Side-chain changes in a minibinder against ribonuclease VapC

The target is ribonuclease VapC from Bacteria candidate phyla.

Target sequence: MENKILADTSVLIDLQRAKKETVKKFKYNKDSICISRITACEFIYGSRNKKEKKLNKEFIEFLLILEITAEVSELAYILLDKYSLKFNLGIADSLIASTALYNGLKLWTLNKKHFERIKELDLF

Starting binder sequence: NKEIEDKKEFVRELKQDIGAFIRRLARLLDLSDGGDPEINRQIADTRREIFEFTLFYRMIKYRLEQDIAEYRRRNQ

The predicted pose of the binder on its target:
Amino acid sequence: MENKILADTSVLIDLQRAKKETVKKFKYNKDSICISRITACEFIYGSRNKKEKKLNKEFIEFLLILEITAEVSELAYILLDKYSLKFNLGIADSLIASTALYNGLKLWTLNKKHFERIKELDLF
Amino acid sequence: NKEIEDKKEFVRELKQDIGAFIRRLARLLDLSDGGDPEINRQIADTRREIFEFTLFYRMIKYRLEQDIAEYRRRNQ
Repeated sequence: MENKILADTSVLIDLQRAKKETVKKFKYNKDSICISRITACEFIYGSRNKKEKKLNKEFIEFLLILEITAEVSELAYILLDKYSLKFNLGIADSLIASTALYNGLKLWTLNKKHFERIKELDLF
Repeated sequence: NKEIEDKKEFVRELKQDIGAFIRRLARLLDLSDGGDPEINRQIADTRREIFEFTLFYRMIKYRLEQDIAEYRRRNQ
């Protein structure tokens, strides 16, 4: 995954809401952006009606979506064991972080404090 | 509401960006004789840009329309 950037759910929500700085960063990096399957799930789940879901689905389907493999799943368990009590690392954040770590990607998130204490995780 | 007005302006700007890509495509097609690999690559890239920005535009425009409708209901 050379030069790919993993965007998390917070970034997609900001894009949907047309937040100026996030949209600029997305446009500049468009060809490098991918998402995790858990982010795809969260984004679809957060859709408020059928039409919004259809449009959200169409948008994310042209992005590269990285699957939760057995290895990603096991790494997420390891991260939760290490960090859930230390700084309340949640299940979705563990899957996002493990996707980035396993695939050697930088993580783009608006919630840097959720991830900054995870060793070896590069933030974009 | 200033936040809504800022978002309206941004959505308008994004539509203008799509228009600019469409005009770029028209110019590339006028230059093309079908055999220049670099022109052909630029045409394909521009078509992809139009498609991708259109999907993005549709998503955010719809969200904005829903937000405006909700704001109006809450302020009746």

All structures and outcomes here come from a structure prediction model, so real binding may differ.

Round 1 makes two changes in the binder's second helix, I60P and D67Y. I60 rests against target Q16, and D67 forms a salt bridge with target R48. Predicted binding is greatly reduced, and the starting design stays. The model cannot place the variant with confidence. Proline lacks the backbone NH that a helix uses for hydrogen bonding, and tyrosine cannot form a salt bridge, so either change could be responsible.

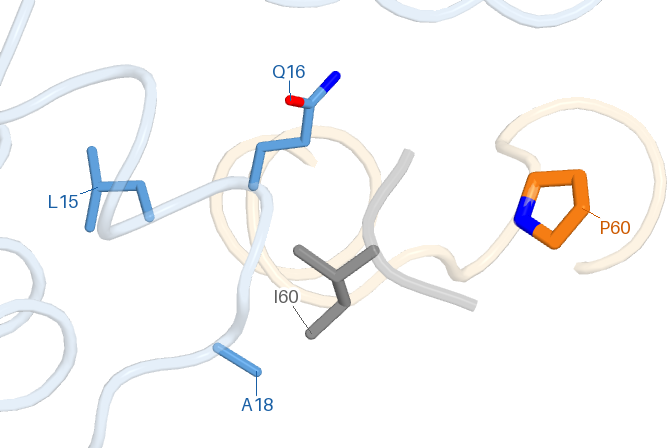
I60P is laid onto the earlier design's pose, with the old side chain gray, the new one orange and target L15, Q16 and A18 blue. In every panel, a dashed line is a polar contact in that particular model; a bond that most other predictions lack is treated as absent in the text.

Round 2 tries R58P and Y62I in the same helix. R58 only grazes target L55, while Y62 hydrogen-bonds to target N49 and lies against target K51, E52 and L55. The variant ranks lower than the start and is dropped. No reliable complex emerges. Proline may distort the helix, and isoleucine gives up tyrosine's ring and hydroxyl, but the two effects cannot be separated here.

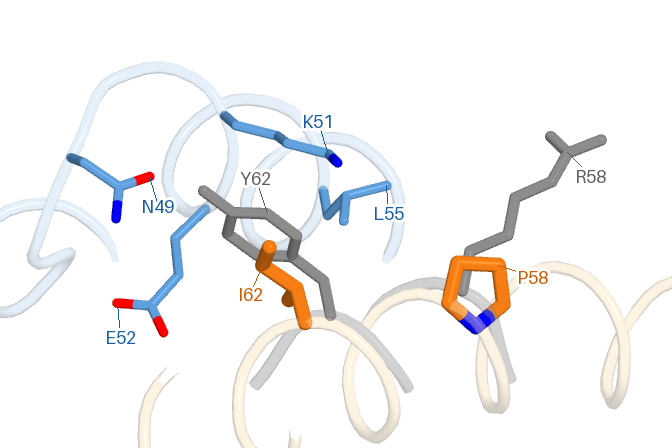
Y62I and R58P are shown with target N49, K51, E52 and L55.

Round 3 pairs E52D with R58V, both in the second helix. Binder E52 touches target F62 and forms a salt bridge with target K30, close to the like charge of target D31. R58 has only its glancing contact with target L55. By the model, this variant is far less likely to bind, and it is set aside. Its position on the target is uncertain. Aspartate shortens the reach of the charge, and both new residues are poorer helix formers than the old ones, so both may contribute.

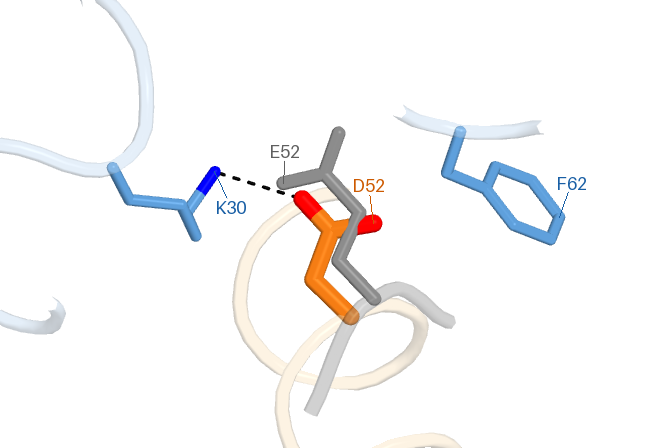
E52D is shown with target K30 and F62.

Round 4 tests M59F alone. This methionine in the second helix sits among target Q16, F43, N56 and F59. Predicted binding is reduced, so methionine stays. There is no dependable pose to inspect, but a rigid ring may fit poorly in a space that a slender, flexible chain can follow.

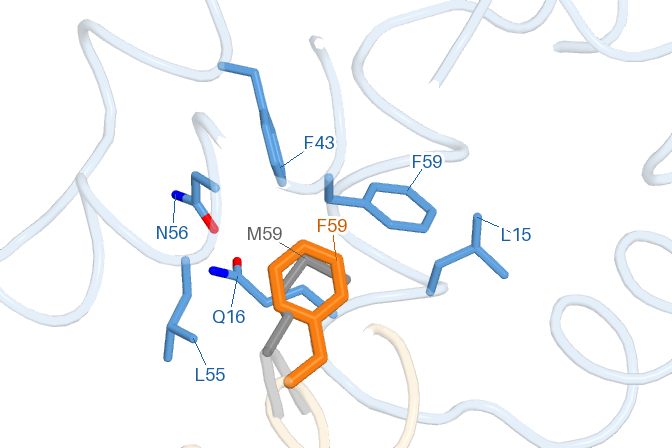
M59F is shown with target L15, Q16, F43, L55, N56 and F59.

Round 5 makes M59H, replacing the same methionine between target Q16, F43, N56 and F59. The design ranks lower than the start and is not kept. Again the model settles on no clear arrangement. With both a nonpolar ring and a polar one doing worse, methionine's shape and flexibility probably matter here.

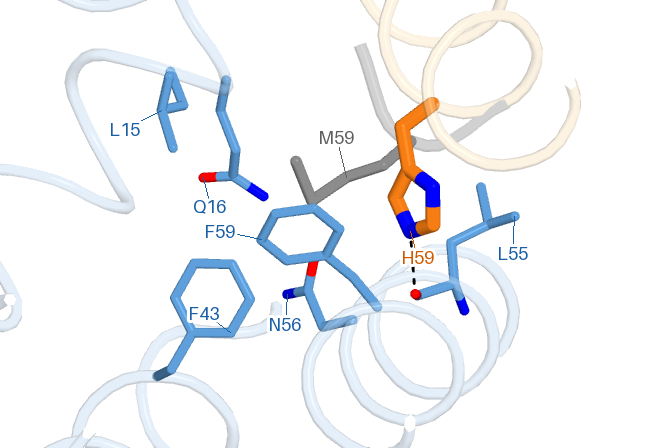
M59H is shown with target L15, Q16, F43, L55, N56 and F59.

Round 6 makes E52L, replacing the binder glutamate that touches target F62 and pairs with target K30 near target D31. Predicted binding is greatly improved, and this becomes the best design so far. L52 nestles against target F26, F59 and F62. Nearby, binder E49 gains packing against target K30, and binder L55 against target F59. The likely reason is that a cluster of phenylalanines suits a nonpolar side chain better than a charge, which is costly to pull out of water. Removing the repulsion from target D31 may also help offset the lost salt bridge.

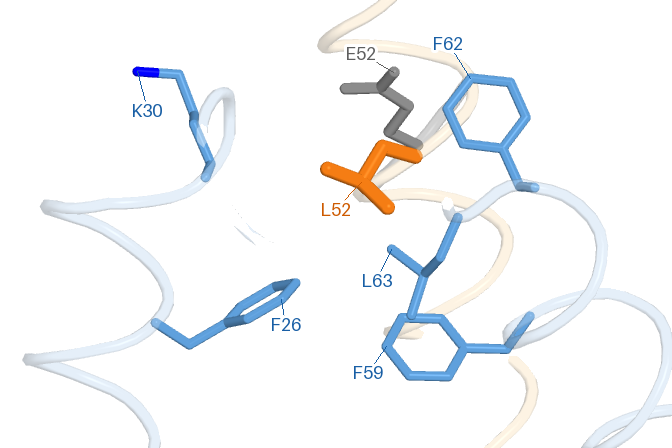
E52L is shown with target F26, K30, F59, F62 and L63.

Round 7 tries L52V, changing the leucine that meets target F26, F59 and F62. The variant ranks lower than the best design so far, and leucine is retained. Of those rings, V52 reaches only F62. Binder E49 is no longer close to the like charge of target D31, but any relief is not enough. Valine is nonpolar too, yet it appears too short to fill this site.

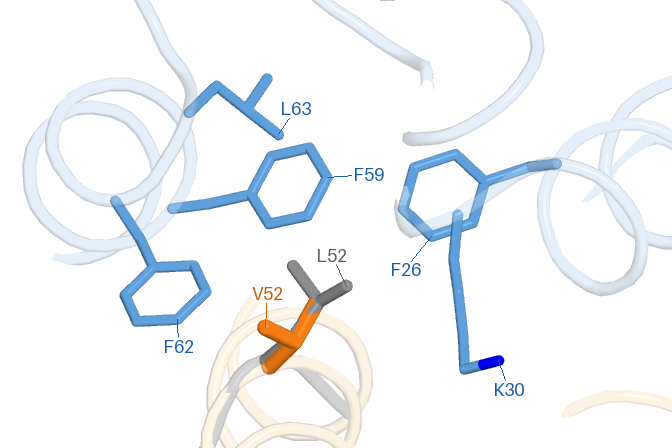
L52V is shown with target F26, K30, F59, F62 and L63.

Round 8 makes L52Q, again starting from the leucine among the target's phenylalanines. By the model, the result is less likely to bind, so L52 stays. Q52 hydrogen-bonds to the backbone of target K30 and touches target F62, but contact with target F26 and F59 is gone. Glutamine is long enough and uncharged, which suggests that leucine's advantage lies in covering the rings with a nonpolar tip.

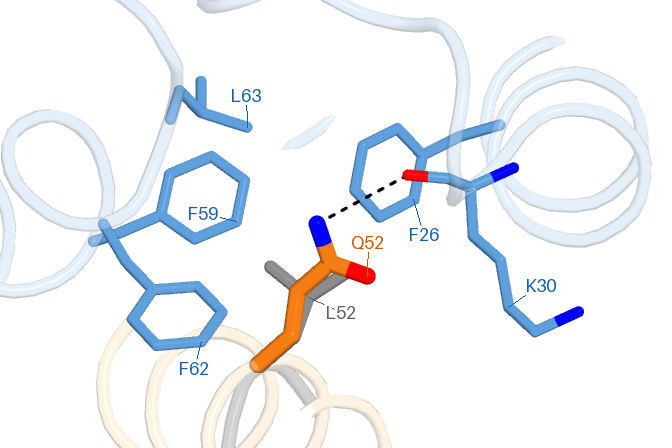
L52Q is shown with target F26, K30, F59, F62 and L63.

Round 9 moves to the neighboring position with F51I. Binder F51 leans on target F62. Predicted binding is improved, and F51I is carried forward with E52L. I51 still meets target F62, and binder L52 adds a contact with target K30. The smaller side chain may let this part of the helix settle more snugly, although the contacts offer only a hint of that.

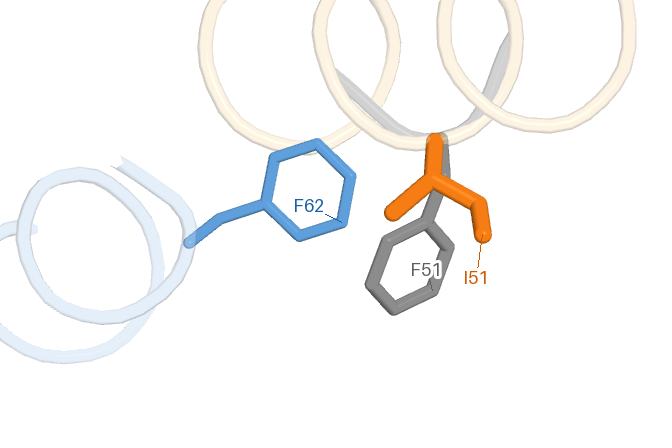
F51I is shown with target F62.

Round 10 turns to the first helix with F10V and L14V. In the best design so far, F10 lies against target K20, and L14 just brushes target K27. The pair ranks far higher, and both changes are kept. V10 touches target A18, K20 and V23, while V14 makes only faint contact with target V23 and K27. Binder F21 now reaches target K30, and binder E49 loses its salt bridge to that lysine. Less bulk may allow the first helix to sit closer to the target, but neither change is tested alone, so the credit belongs to the pair.

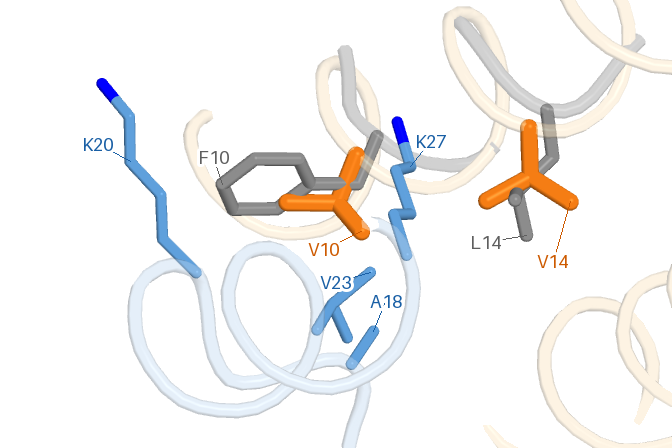
F10V and L14V are shown with target A18, K20, V23 and K27.

Round 11 tests Y62H in the second helix. The tyrosine hydrogen-bonds to target N49 and lies along target K51, E52 and L55. Predicted binding is essentially unchanged, and Y62 remains. H62 keeps the contacts with target K51, E52 and L55 but lacks the hydrogen bond. A flat ring on this surface may therefore matter more than the bond to N49.

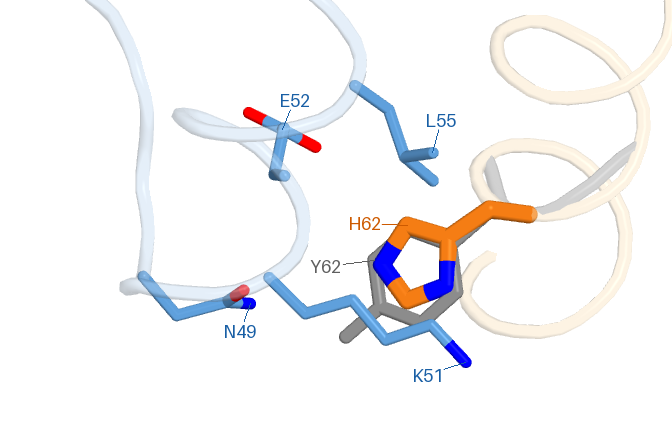
Y62H is shown with target N49, K51, E52 and L55.

Round 12 makes R48N in the second helix. Binder R48 forms a salt bridge with target D31, hydrogen-bonds to the backbone of target K30 and touches target F62, while sitting near the positive target K4. The variant ranks about level and is not adopted. N48 keeps only the F62 contact, and binder E49 regains its salt bridge with target K30. That pairing, together with less repulsion from target K4, may balance what is lost.

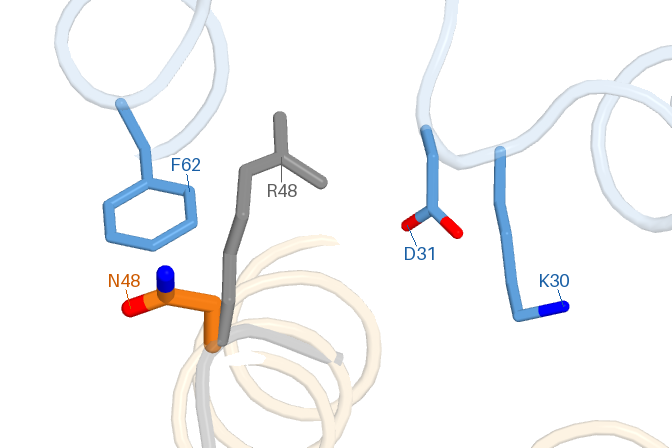
R48N is shown with target K30, D31 and F62.

Round 13 combines E49S and F53L in the second helix. E49 touches target K30 near the negative target D31, and F53 rests on target K27 and K30. By the model, the variant is about as likely to bind as before, and neither change is kept. S49 hydrogen-bonds to target K30, while L53 retains K30 but loses K27. The changes could each be neutral, or a gain from one could cancel a loss from the other.

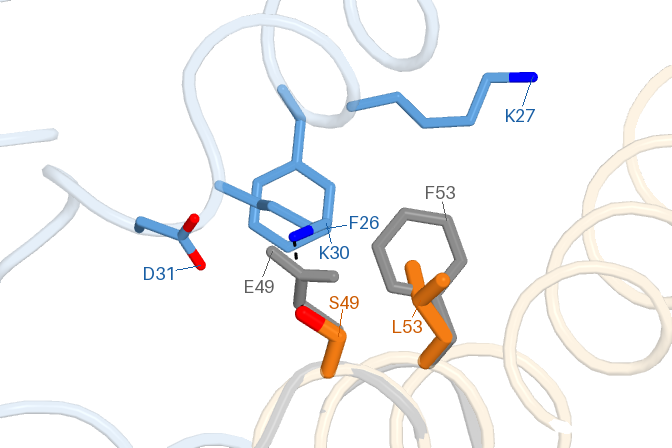
E49S and F53L are shown with target F26, K27, K30 and D31.

Round 14 tries K7Q in the first helix, where the lysine runs alongside target R17 and A18. Predicted binding holds steady, and K7 stays. Q7 touches only target A18. Binder E9 and E49 gain salt bridges with target K20 and K30 respectively, while binder R63 loses its bridge to target E52. These charge pairs seem able to rearrange with little net effect, as is common where water competes for them.

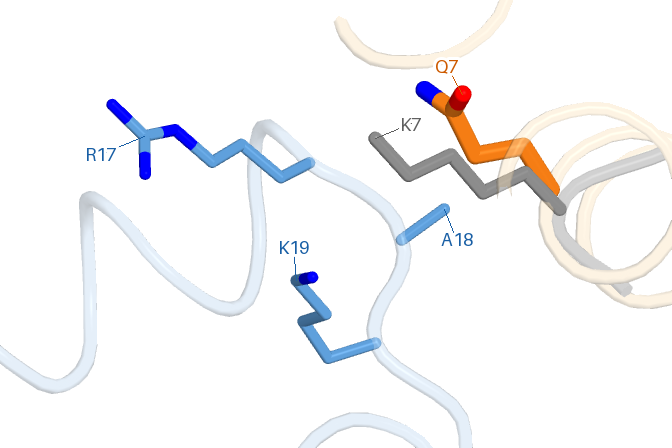
K7Q is shown with target R17, A18 and K19.

Round 15 makes Y71W near the end of the second helix, where the tyrosine has no consistent contact with the target. The ranking is about the same, and the change is left out. Tryptophan finds no steady partner either, so its larger ring probably lies too far from the interface to matter.

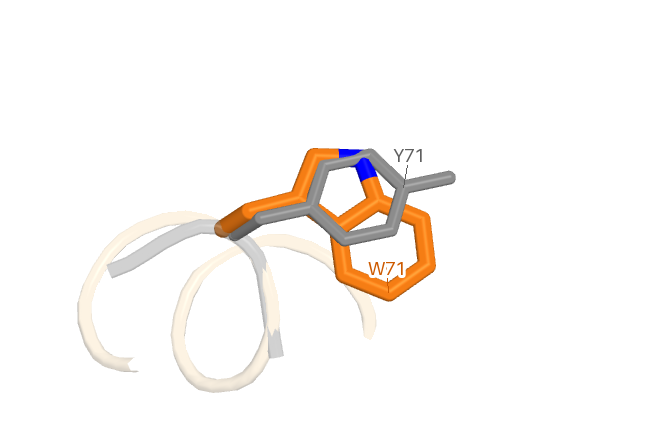
Y71W is shown with no target residue close enough to be drawn.

Round 16 tests L55F in the second helix. Binder L55 sits against target E58, F59 and F62. Predicted binding is about unchanged, so leucine remains. F55 meets the same target residues, and binder R58 comes near the like charge of target K54. This site appears to have room for a ring without rewarding the extra size, though the new repulsion could mask a small gain.

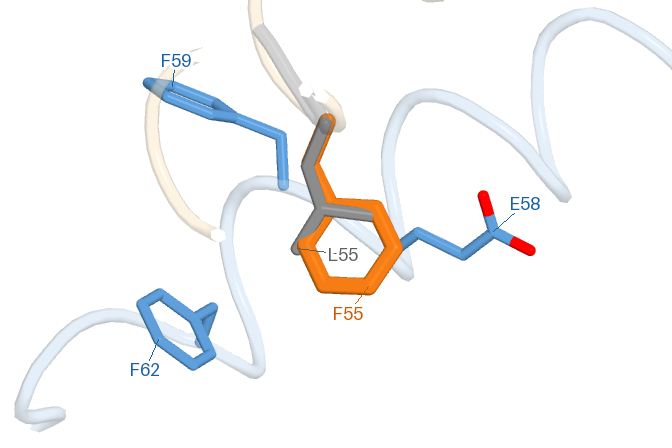
L55F is shown with target E58, F59 and F62.

The best design overall is the one from round 10, which carries F10V, L14V, F51I and E52L. It ranks far higher than the start, and the model is confident in its interface.

Final binder sequence: NKEIEDKKEVVREVKQDIGAFIRRLARLLDLSDGGDPEINRQIADTRREIILFTLFYRMIKYRLEQDIAEYRRRNQ

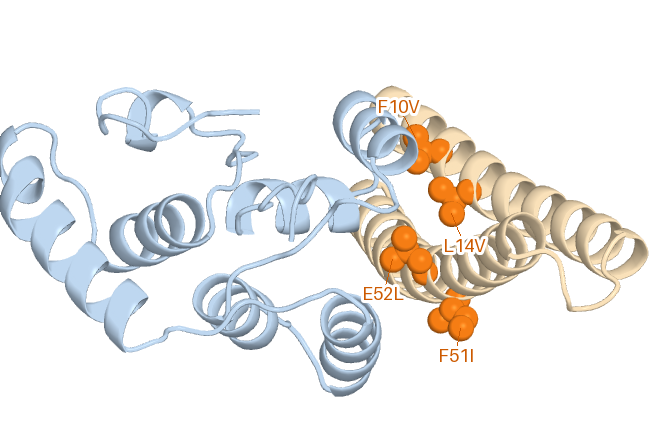
The whole final complex is shown with the target pale blue, the binder pale orange and the side chains that differ from the start as orange spheres.

The predictions favor a binder that covers target F26, F59 and F62 with well-fitted nonpolar side chains. The clearest case is binder position 52, where leucine outranks charged glutamate, polar glutamine and shorter valine. Beside it, isoleucine is preferred to phenylalanine at 51, and position 55 accepts leucine or phenylalanine. Binder position 59 favors flexible methionine over either ring tried. Binder F56 extends the patch to target L15 and V23, although it is never varied. On the first helix, valines at 10 and 14 are favored as a pair, with V10 facing target A18, K20 and V23.

Around this core, the predictions are more tolerant. Binder position 62 takes tyrosine or histidine, and the changes tried at 7, 48 and 71, and at 49 and 53 together, make little difference. Binder E3, D17 and R63 form salt bridges with target K19, K27 and E52 respectively, but their worth is untested. The predictions argue against polar or undersized residues at binder position 52 and rings at 59. They also suggest avoiding proline and other poor helix formers in the second helix, though that evidence comes from paired changes.